A proline in a loop of RaiA, the ribosome-associated translation inhibitor from Sinomicrobium, sits among the strand and helix residues that this antibody Fv is modelled to cover. Every structure and binding outcome here comes from computation, with nothing measured.

Target sequence: MKTDVHFVKLNTSKRIEDLTVKKIDTLTKKFDWVIKADVFFKQDPSSDGKGKICEIHLSVPGPEIFASSDKTSFEASLAETLDSIRKQLNKRKQQLNPR

Starting Fv: VH: QVQLVQSGAEVKKPGSSVKVSCKASGGTSDNYVLSWVRQAPGQGLEWMGWILTRSGMTNYAQKFQGRVIITADESSNTAYMELNSLKSEDTAVYYCAKMTFYTTVGGGGQNERALSIWGQGTMVTVSS VL: DIVLTQTPLSLPVSLGDQASISCRSSQSLLDGNGNNYLHWYLQKPGQSPKLLIYKASNLASGVPDRFSGSGSGTDFTLKISRVEAEDLGVYFCSQDVNFGWITFGAGTKLELK

In silico complex, binder last:
Amino acid sequence: MKTDVHFVKLNTSKRIEDLTVKKIDTLTKKFDWVIKADVFFKQDPSSDGKGKICEIHLSVPGPEIFASSDKTSFEASLAETLDSIRKQLNKRKQQLNPR
Amino acid sequence: QVQLVQSGAEVKKPGSSVKVSCKASGGTSDNYVLSWVRQAPGQGLEWMGWILTRSGMTNYAQKFQGRVIITADESSNTAYMELNSLKSEDTAVYYCAKMTFYTTVGGGGQNERALSIWGQGTMVTVSS
Amino acid sequence: DIVLTQTPLSLPVSLGDQASISCRSSQSLLDGNGNNYLHWYLQKPGQSPKLLIYKASNLASGVPDRFSGSGSGTDFTLKISRVEAEDLGVYFCSQDVNFGWITFGAGTKLELK
Repeated sequence: MKTDVHFVKLNTSKRIEDLTVKKIDTLTKKFDWVIKADVFFKQDPSSDGKGKICEIHLSVPGPEIFASSDKTSFEASLAETLDSIRKQLNKRKQQLNPR
Repeated sequence: QVQLVQSGAEVKKPGSSVKVSCKASGGTSDNYVLSWVRQAPGQGLEWMGWILTRSGMTNYAQKFQGRVIITADESSNTAYMELNSLKSEDTAVYYCAKMTFYTTVGGGGQNERALSIWGQGTMVTVSS
Repeated sequence: DIVLTQTPLSLPVSLGDQASISCRSSQSLLDGNGNNYLHWYLQKPGQSPKLLIYKASNLASGVPDRFSGSGSGTDFTLKISRVEAEDLGVYFCSQDVNFGWITFGAGTKLELK
């Protein structure tokens, strides 16, 4: 399963990229119908030290699975986004017509 | 660039089976959903099923459930569609088609999600 | 099952004409994220189908910008601003919003008058 990590108008971070790939690989191991993951890290020009956005798009049978979070750090946004993704994966598993 | 090359045309008798192969060359492993679609002469397209080639997970159209078997051999990058208990109405061109995923940078993310790569087709004629 | 109804089934044109093809779905193809899982293919005589438009309005790679797609939910339109000879053939809409199932419209034949 391929995971692409994008830093939108931001300097890249190898540490956050590696963390993201590892956590997504762990999460999706039991959902072998996940085809591809695309992760976007963005920053909202808020002045409050907030606006560290993480978006995750999963390519799956049927509509894509998508979540987004806006927290004070990219790690916090990643964690919350992954929690939402996990809930959606469990729901989609019940909806698929496996063999 | 990915190409799908299918096995050659076949002539079959009613009641027999056919197994069509679809070999991928130049492909990427992470974007691999393969569908089988058929087209009877002068008719439209009819989806038969798909396989996730990494896991072997399949889903079949209800019309073909119980008659179609879709398999994949990851080591040879080849998928197969077997249709059993053939009838004259199964005379058709059989296509394999790969779904690819394309990502746009910029946070709005656009995933190309459709059958973007098609094999050349395999004519299967069922006649007595 | 989601039924796609294409109109017209045959569309005679002259080269240079505008062309418009409709696809109506028995159920909404719109997901909670604003994506419409409706796609358009062209099959030229003797050839395999080729993807033109994915998710209602996005041109596939290499497709000329005289093609455009629009619509949402249940009603979708493919337009060709100026028909060229290479555009002749049968146009199919398809959907994959159903988690286990892909369906196709019956096709619209674009042909010279």

Numbering is sequential along each chain. HC and LC mark the antibody's heavy and light chains, and residues without a prefix belong to RaiA. The proline is Pro63, and the starting Fv is the current lead until a variant beats it.

The first step swaps HC Phe101 to Val and LC Tyr37 to Phe. Relative to the current lead, the pair probably binds far worse. HC Phe101 rests on Ile35 and Ser59, while LC Tyr37 lies against Pro63 and hydrogen-bonds to the Glu64 backbone. The variant has no reliable pose, and either the shorter reach of valine or the missing hydroxyl could be responsible.

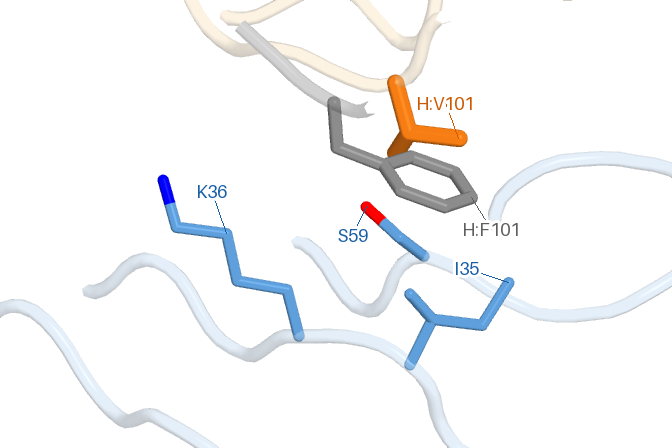
HC Phe101 to Val near Ile35, Lys36 and Ser59, with the old side chain gray, the new one orange and target residues blue. The close-ups each come from a single predicted structure, whose polar contacts are dashed; the discussion ignores those that don't recur across predictions.

I'd call HC Met57 to Leu with LC Asp31 to Val a heavy loser for predicted binding. The leucine keeps Leu96 but loses Trp33, and the valine leaves Pro63 and only grazes Glu64. The pose shifts, gaining some contacts but breaking hydrogen bonds to Glu64 and the Val60 backbone. Flexible methionine may span Trp33 and Leu96 better than a branched chain.

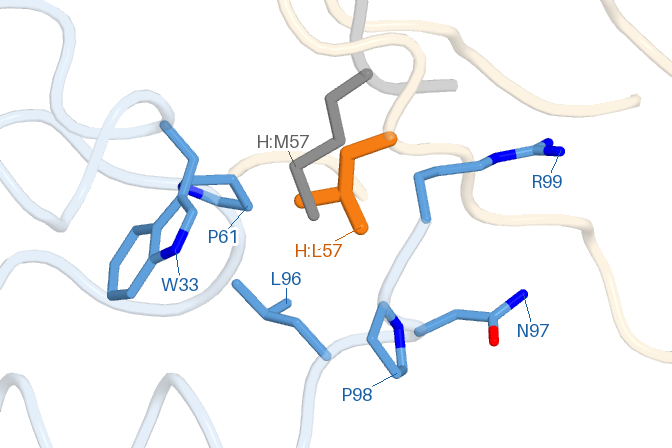
HC Met57 to Leu near Trp33, Pro61 and Leu96.

Model output for HC Thr103 to Asp with HC Gly109 to Ala: impaired binding. The threonine hydrogen-bonds to Lys36 and Asp38. Aspartate forms a salt bridge with Lys36 but sits close to Asp4 and Asp38, and that repulsion plausibly outweighs the alanine's new packing on Asp38 and Phe40.

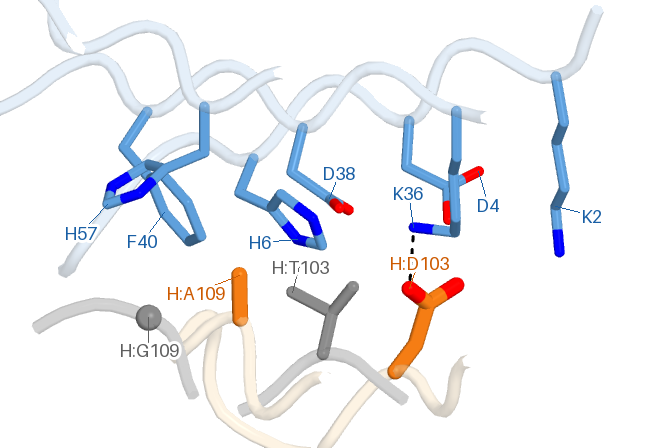
HC Thr103 to Asp and HC Gly109 to Ala near Asp4, Lys36, Asp38 and Phe40.

Swapping HC Gly107 to Phe, LC Asp96 to Ser and LC Trp101 to Glu probably leaves binding much weaker than the current lead's. No dependable pose emerges. HC Gly107 makes a backbone hydrogen bond to Lys42, but the two LC residues have little or no target contact, so any harm from them may come through the shape of CDR-L3.

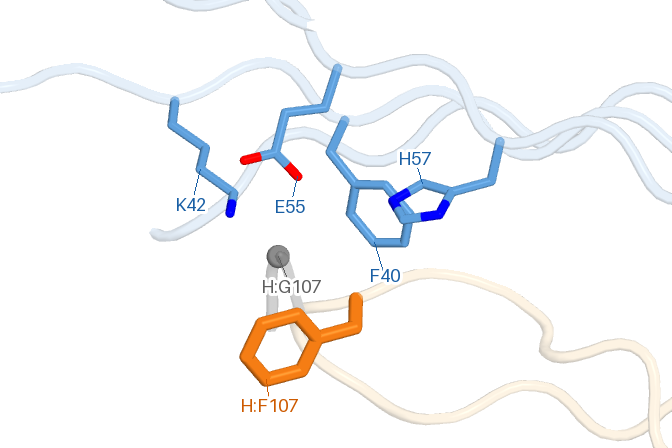
HC Gly107 to Phe near Phe40, Lys42 and His57.

I'd call HC Asn31 to Lys, HC Gly109 to Arg and LC Val97 to Tyr a predicted winner, and all three carry forward. Where the asparagine only brushes the target, lysine reaches the backbone of Asp32 and Val34 for hydrogen bonds and lies along Ile35. The tyrosine turns a glancing contact into packing on Pro63, a natural partner for an aromatic ring. The arginine has no stable contact in this model. The credit cannot be divided among them.

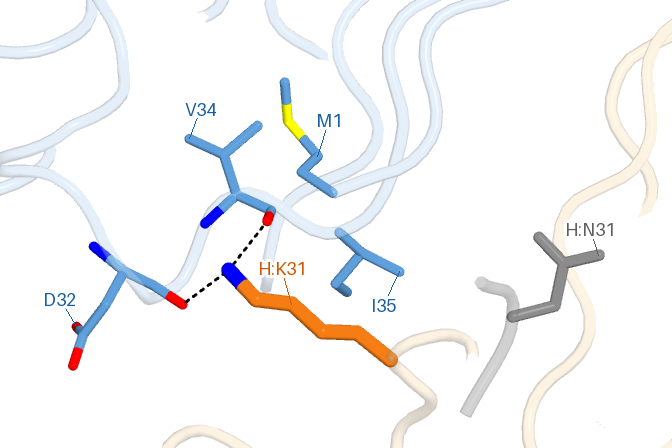
HC Asn31 to Lys near Asp32, Val34 and Ile35, with the old binder laid onto the new pose.

Model output for LC Asp31 to Gly with LC Phe99 to Asn: weaker binding. Glycine gives up the contact with Pro63. The phenylalanine covers Arg92, Gln95 and Leu96 on the helix, whereas asparagine reaches only Gln95. Either loss could matter.

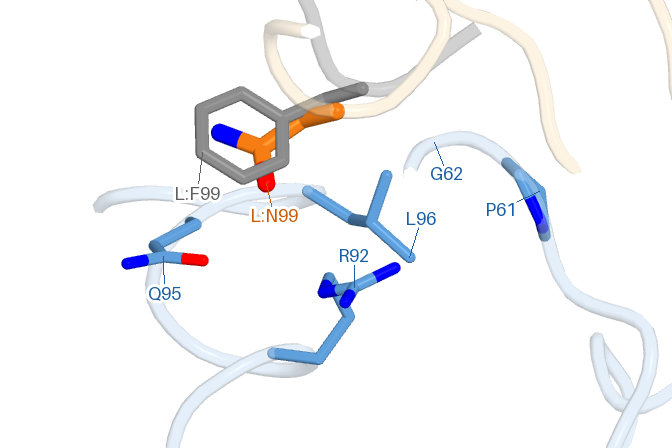
LC Phe99 to Asn near Arg92, Gln95 and Leu96.

Relative to the current lead, a variant taking HC Trp50 to Ile, LC Asp31 to Trp and LC Phe99 to Gln probably binds far worse. The original residues meet Pro61, Pro63 and the helix, respectively. With all three altered the model cannot place the Fv reliably, so the cause stays open.

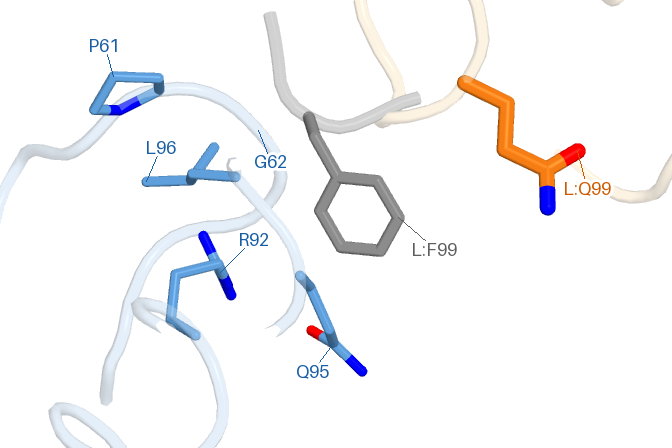
LC Phe99 to Gln near Arg92, Gln95 and Leu96, with the variant laid onto the earlier design's pose.

I'd call HC Arg54 to Gln with LC Phe99 to Ala a winner in the predictions, and the pair joins the current lead. The arginine only skims Met1, the glutamine makes no lasting contact, and the alanine keeps just Gln95 on the helix. Contacts do not explain the gain, but the phenyl ring is evidently dispensable here.

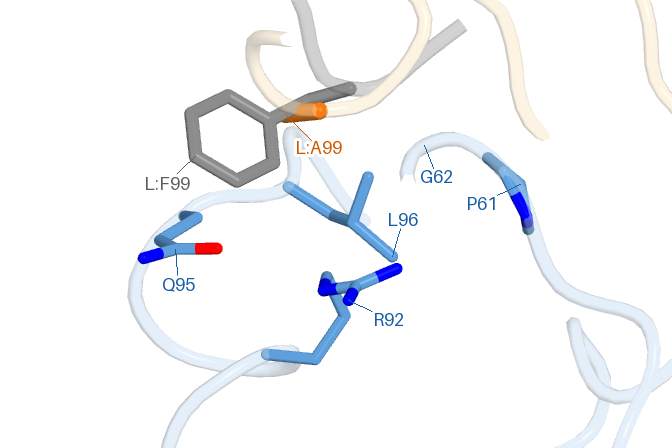
LC Phe99 to Ala near Arg92, Gln95 and Leu96.

Model output for HC Leu52 to Ile with LC Gly100 to Lys: improved binding, and both swaps stay. Isoleucine holds the same hydrophobic partners, Trp33 and Ile35. The lysine packs on Leu96, presumably through its aliphatic stem, where glycine only grazes Pro61 and Gly62. HC Val33 also settles on Ile35 and LC Ala99 on Leu96, suggesting a closer fit on both sides.

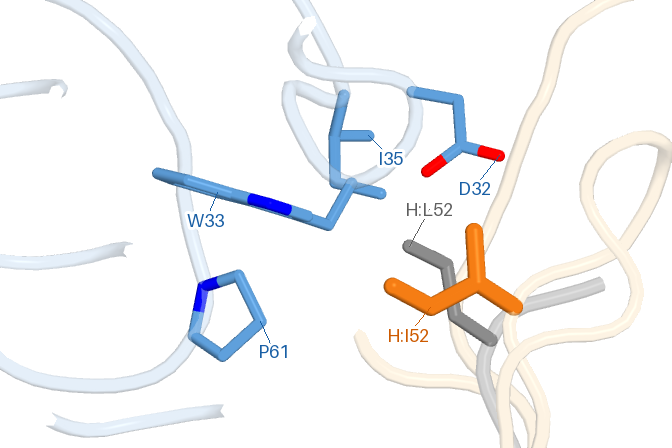
HC Leu52 to Ile near Trp33, Ile35 and Pro61.

Taking HC Gly107 to Pro, HC Arg113 to Ser and LC Tyr97 to Thr probably makes binding far worse than in the current lead. Serine loses the arginine's hydrogen bonds to the Val60 and Gly62 backbone, threonine hardly reaches Pro63, and LC Lys100 comes off Leu96. The proline adds only faint contacts and may constrain CDR-H3.

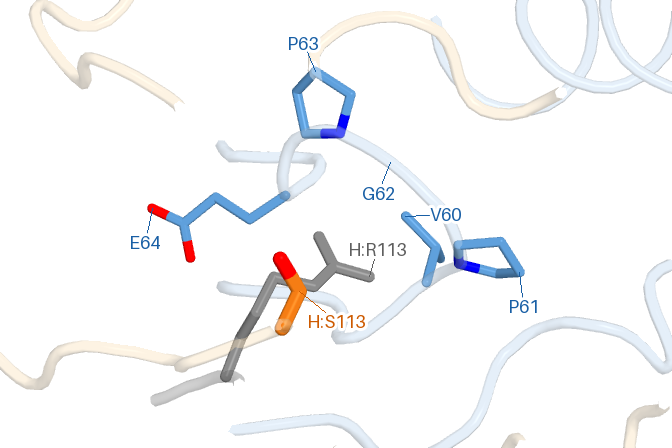
HC Arg113 to Ser near Val60, Gly62 and Pro63.

I'd call HC Arg113 to Asn with LC Asn98 to Asp neutral for predicted binding, so the current lead stands. The same backbone hydrogen bonds disappear, and LC position 98 loses only a light touch on Gly62. Those bonds therefore seem unlikely to explain the previous step's drop by themselves.

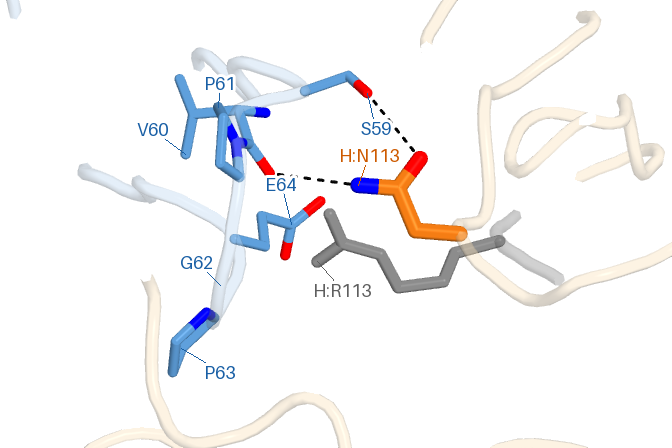
HC Arg113 to Asn near Val60, Gly62 and Glu64.

Model output for HC Glu112 to Tyr with LC Asp31 to Gly: reduced binding. Neither residue at HC 112 holds the target, while glycine again vacates Pro63. New hydrogen bonds to Lys36 and Glu64 elsewhere do not make up the difference. Both variants with this glycine fall behind, which points to the Pro63 contact without isolating it.

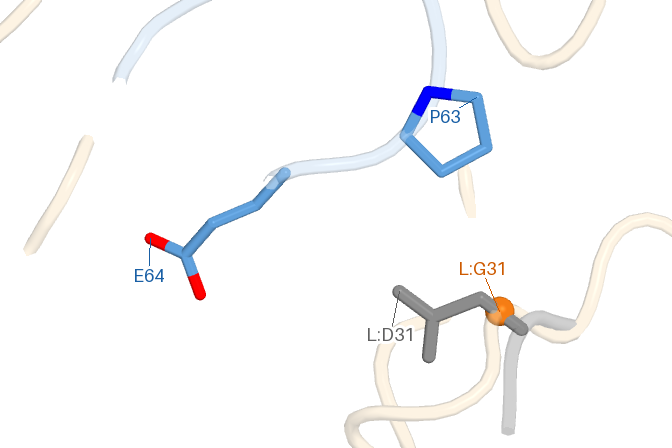
LC Asp31 to Gly near Pro63 and Glu64.

Relative to the current lead, HC Thr103 to Trp with HC Glu112 to Arg probably binds about the same, and neither is kept. Tryptophan preserves the hydrogen bond to Asp38 and spreads onto Phe40 and His57, so the position appears to have room. The new arginine finds no partner, and HC Arg109 ends up near the like charge of Lys42, possibly offsetting the extra packing.

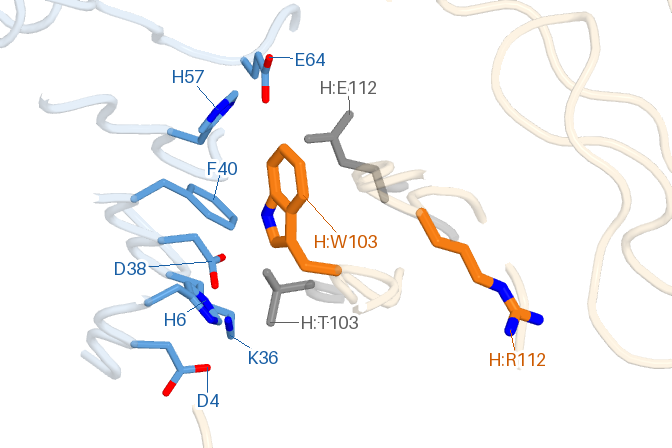
HC Thr103 to Trp and HC Glu112 to Arg near Asp38, Phe40, His57 and Glu64.

I'd call LC Asp96 to Leu with LC Ala99 to Leu a loser by a wide margin in the model. LC Leu99 regains Arg92 and Gln95, and CDR-H3 adds contacts, but LC Asn33 leaves Phe66. LC position 96 still only brushes Gly62. The contacts hardly account for the drop, though the aspartate may support its own loop, since both variants lacking it fare badly.

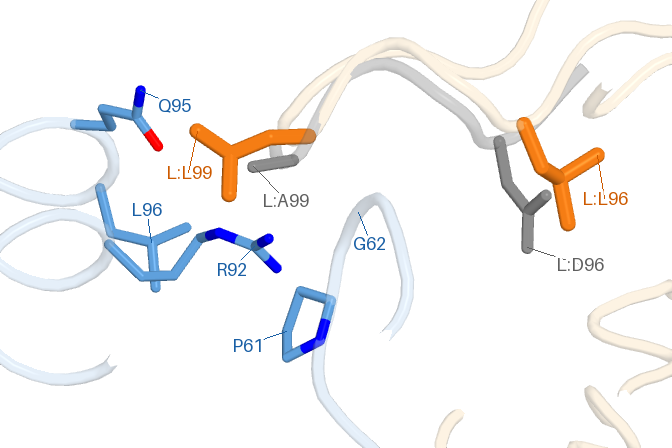
LC Ala99 to Leu and LC Asp96 to Leu near Gly62, Arg92, Gln95 and Leu96.

Model output for HC Ile52 to His, HC Thr103 to Glu and LC Lys100 to Asn: severely impaired binding. No trustworthy pose remains. Plausible costs are a polar ring against Trp33 and Ile35, another acid beside Asp38, and a shorter reach toward Leu96.

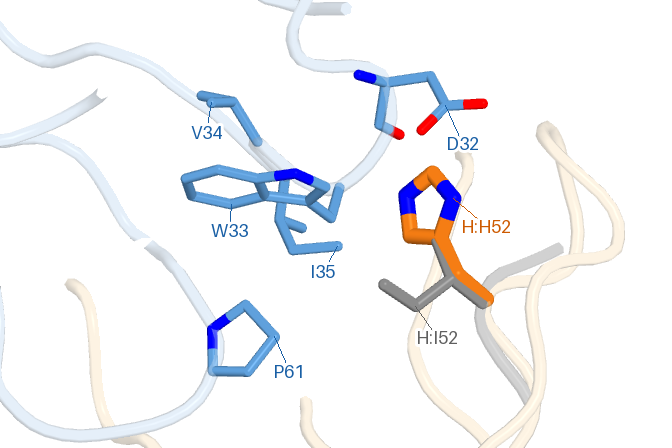
HC Ile52 to His near Trp33 and Ile35, with the variant laid onto the earlier design's pose.

With HC Ile52 to Arg and HC Glu112 to Asp, the Fv probably binds far worse than the current lead, and its pose is again unresolved. HC Glu112 has no firm contact and its other replacements are less damaging, so the likelier cause is a long, charged side chain on the Trp33 and Ile35 patch.

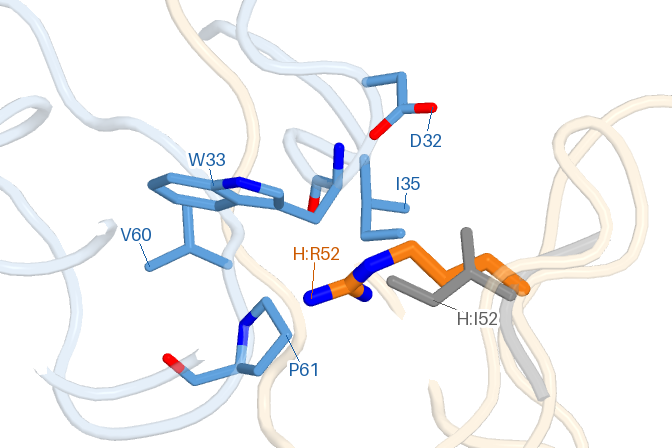
HC Ile52 to Arg near Trp33 and Ile35, with the variant laid onto the earlier design's pose.

I'd call HC Asp30 to Gly with HC Tyr32 to Ala neutral for modelled binding, and the current lead is unchanged. The aspartate's faint contact with Lys2 goes, while alanine grazes Ile35 as tyrosine does. Both side chains appear peripheral.

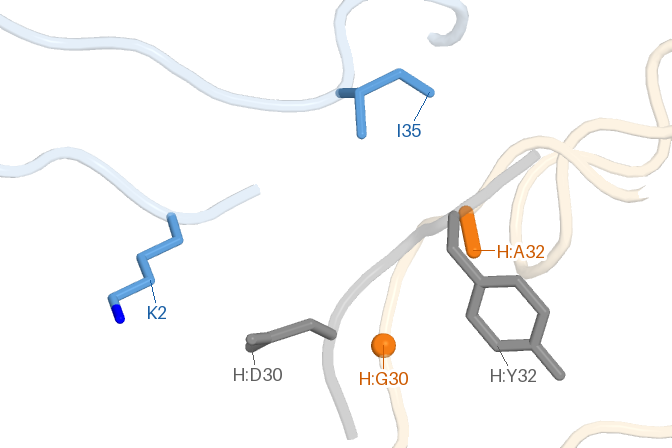
HC Tyr32 to Ala and HC Asp30 to Gly near Lys2 and Ile35.

The best design overall carries HC Lys31, Ile52, Gln54 and Arg109 with LC Tyr97, Ala99 and Lys100. It is predicted to bind far better than the start, with a confidently modelled interface in which HC Arg109 hydrogen-bonds to His57 and forms a salt bridge with Glu64.

Final Fv: VH: QVQLVQSGAEVKKPGSSVKVSCKASGGTSDKYVLSWVRQAPGQGLEWMGWIITQSGMTNYAQKFQGRVIITADESSNTAYMELNSLKSEDTAVYYCAKMTFYTTVGGGRQNERALSIWGQGTMVTVSS VL: DIVLTQTPLSLPVSLGDQASISCRSSQSLLDGNGNNYLHWYLQKPGQSPKLLIYKASNLASGVPDRFSGSGSGTDFTLKISRVEAEDLGVYFCSQDYNAKWITFGAGTKLELK

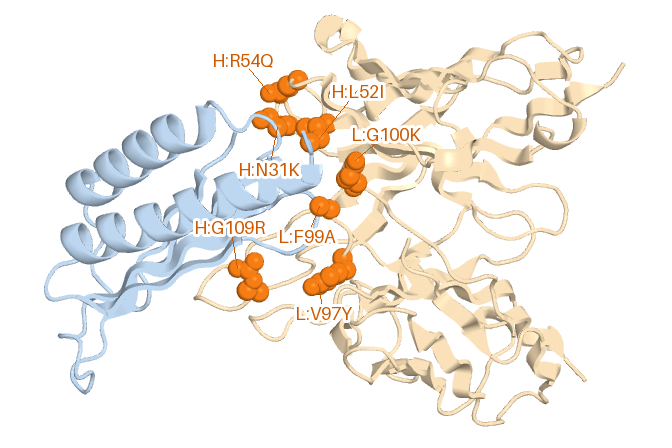
The whole final complex, with the target pale blue, the binder pale orange and side chains that differ from the start as orange spheres.

The predictions favor hydrophobic cover for Trp33 and Ile35, supplied by HC Val33, Ile52, Met57 and Phe101, with HC Lys31 reaching the neighboring backbone. They favor aromatic rings on the loop prolines, HC Trp50 on Pro61 and LC Tyr37 and Tyr97 on Pro63, with LC Asp31 retained alongside. At Leu96 on the helix, a small side chain at LC 99 and a long one at LC 100 do well. HC 103 suits an uncharged hydrogen-bond donor facing Asp38.

The predictions disfavor acids at HC 103, polar or charged residues at HC 52, and replacing HC Gly107 or LC Asp96. All of this rests on combined swaps, so each single-position preference is an inference.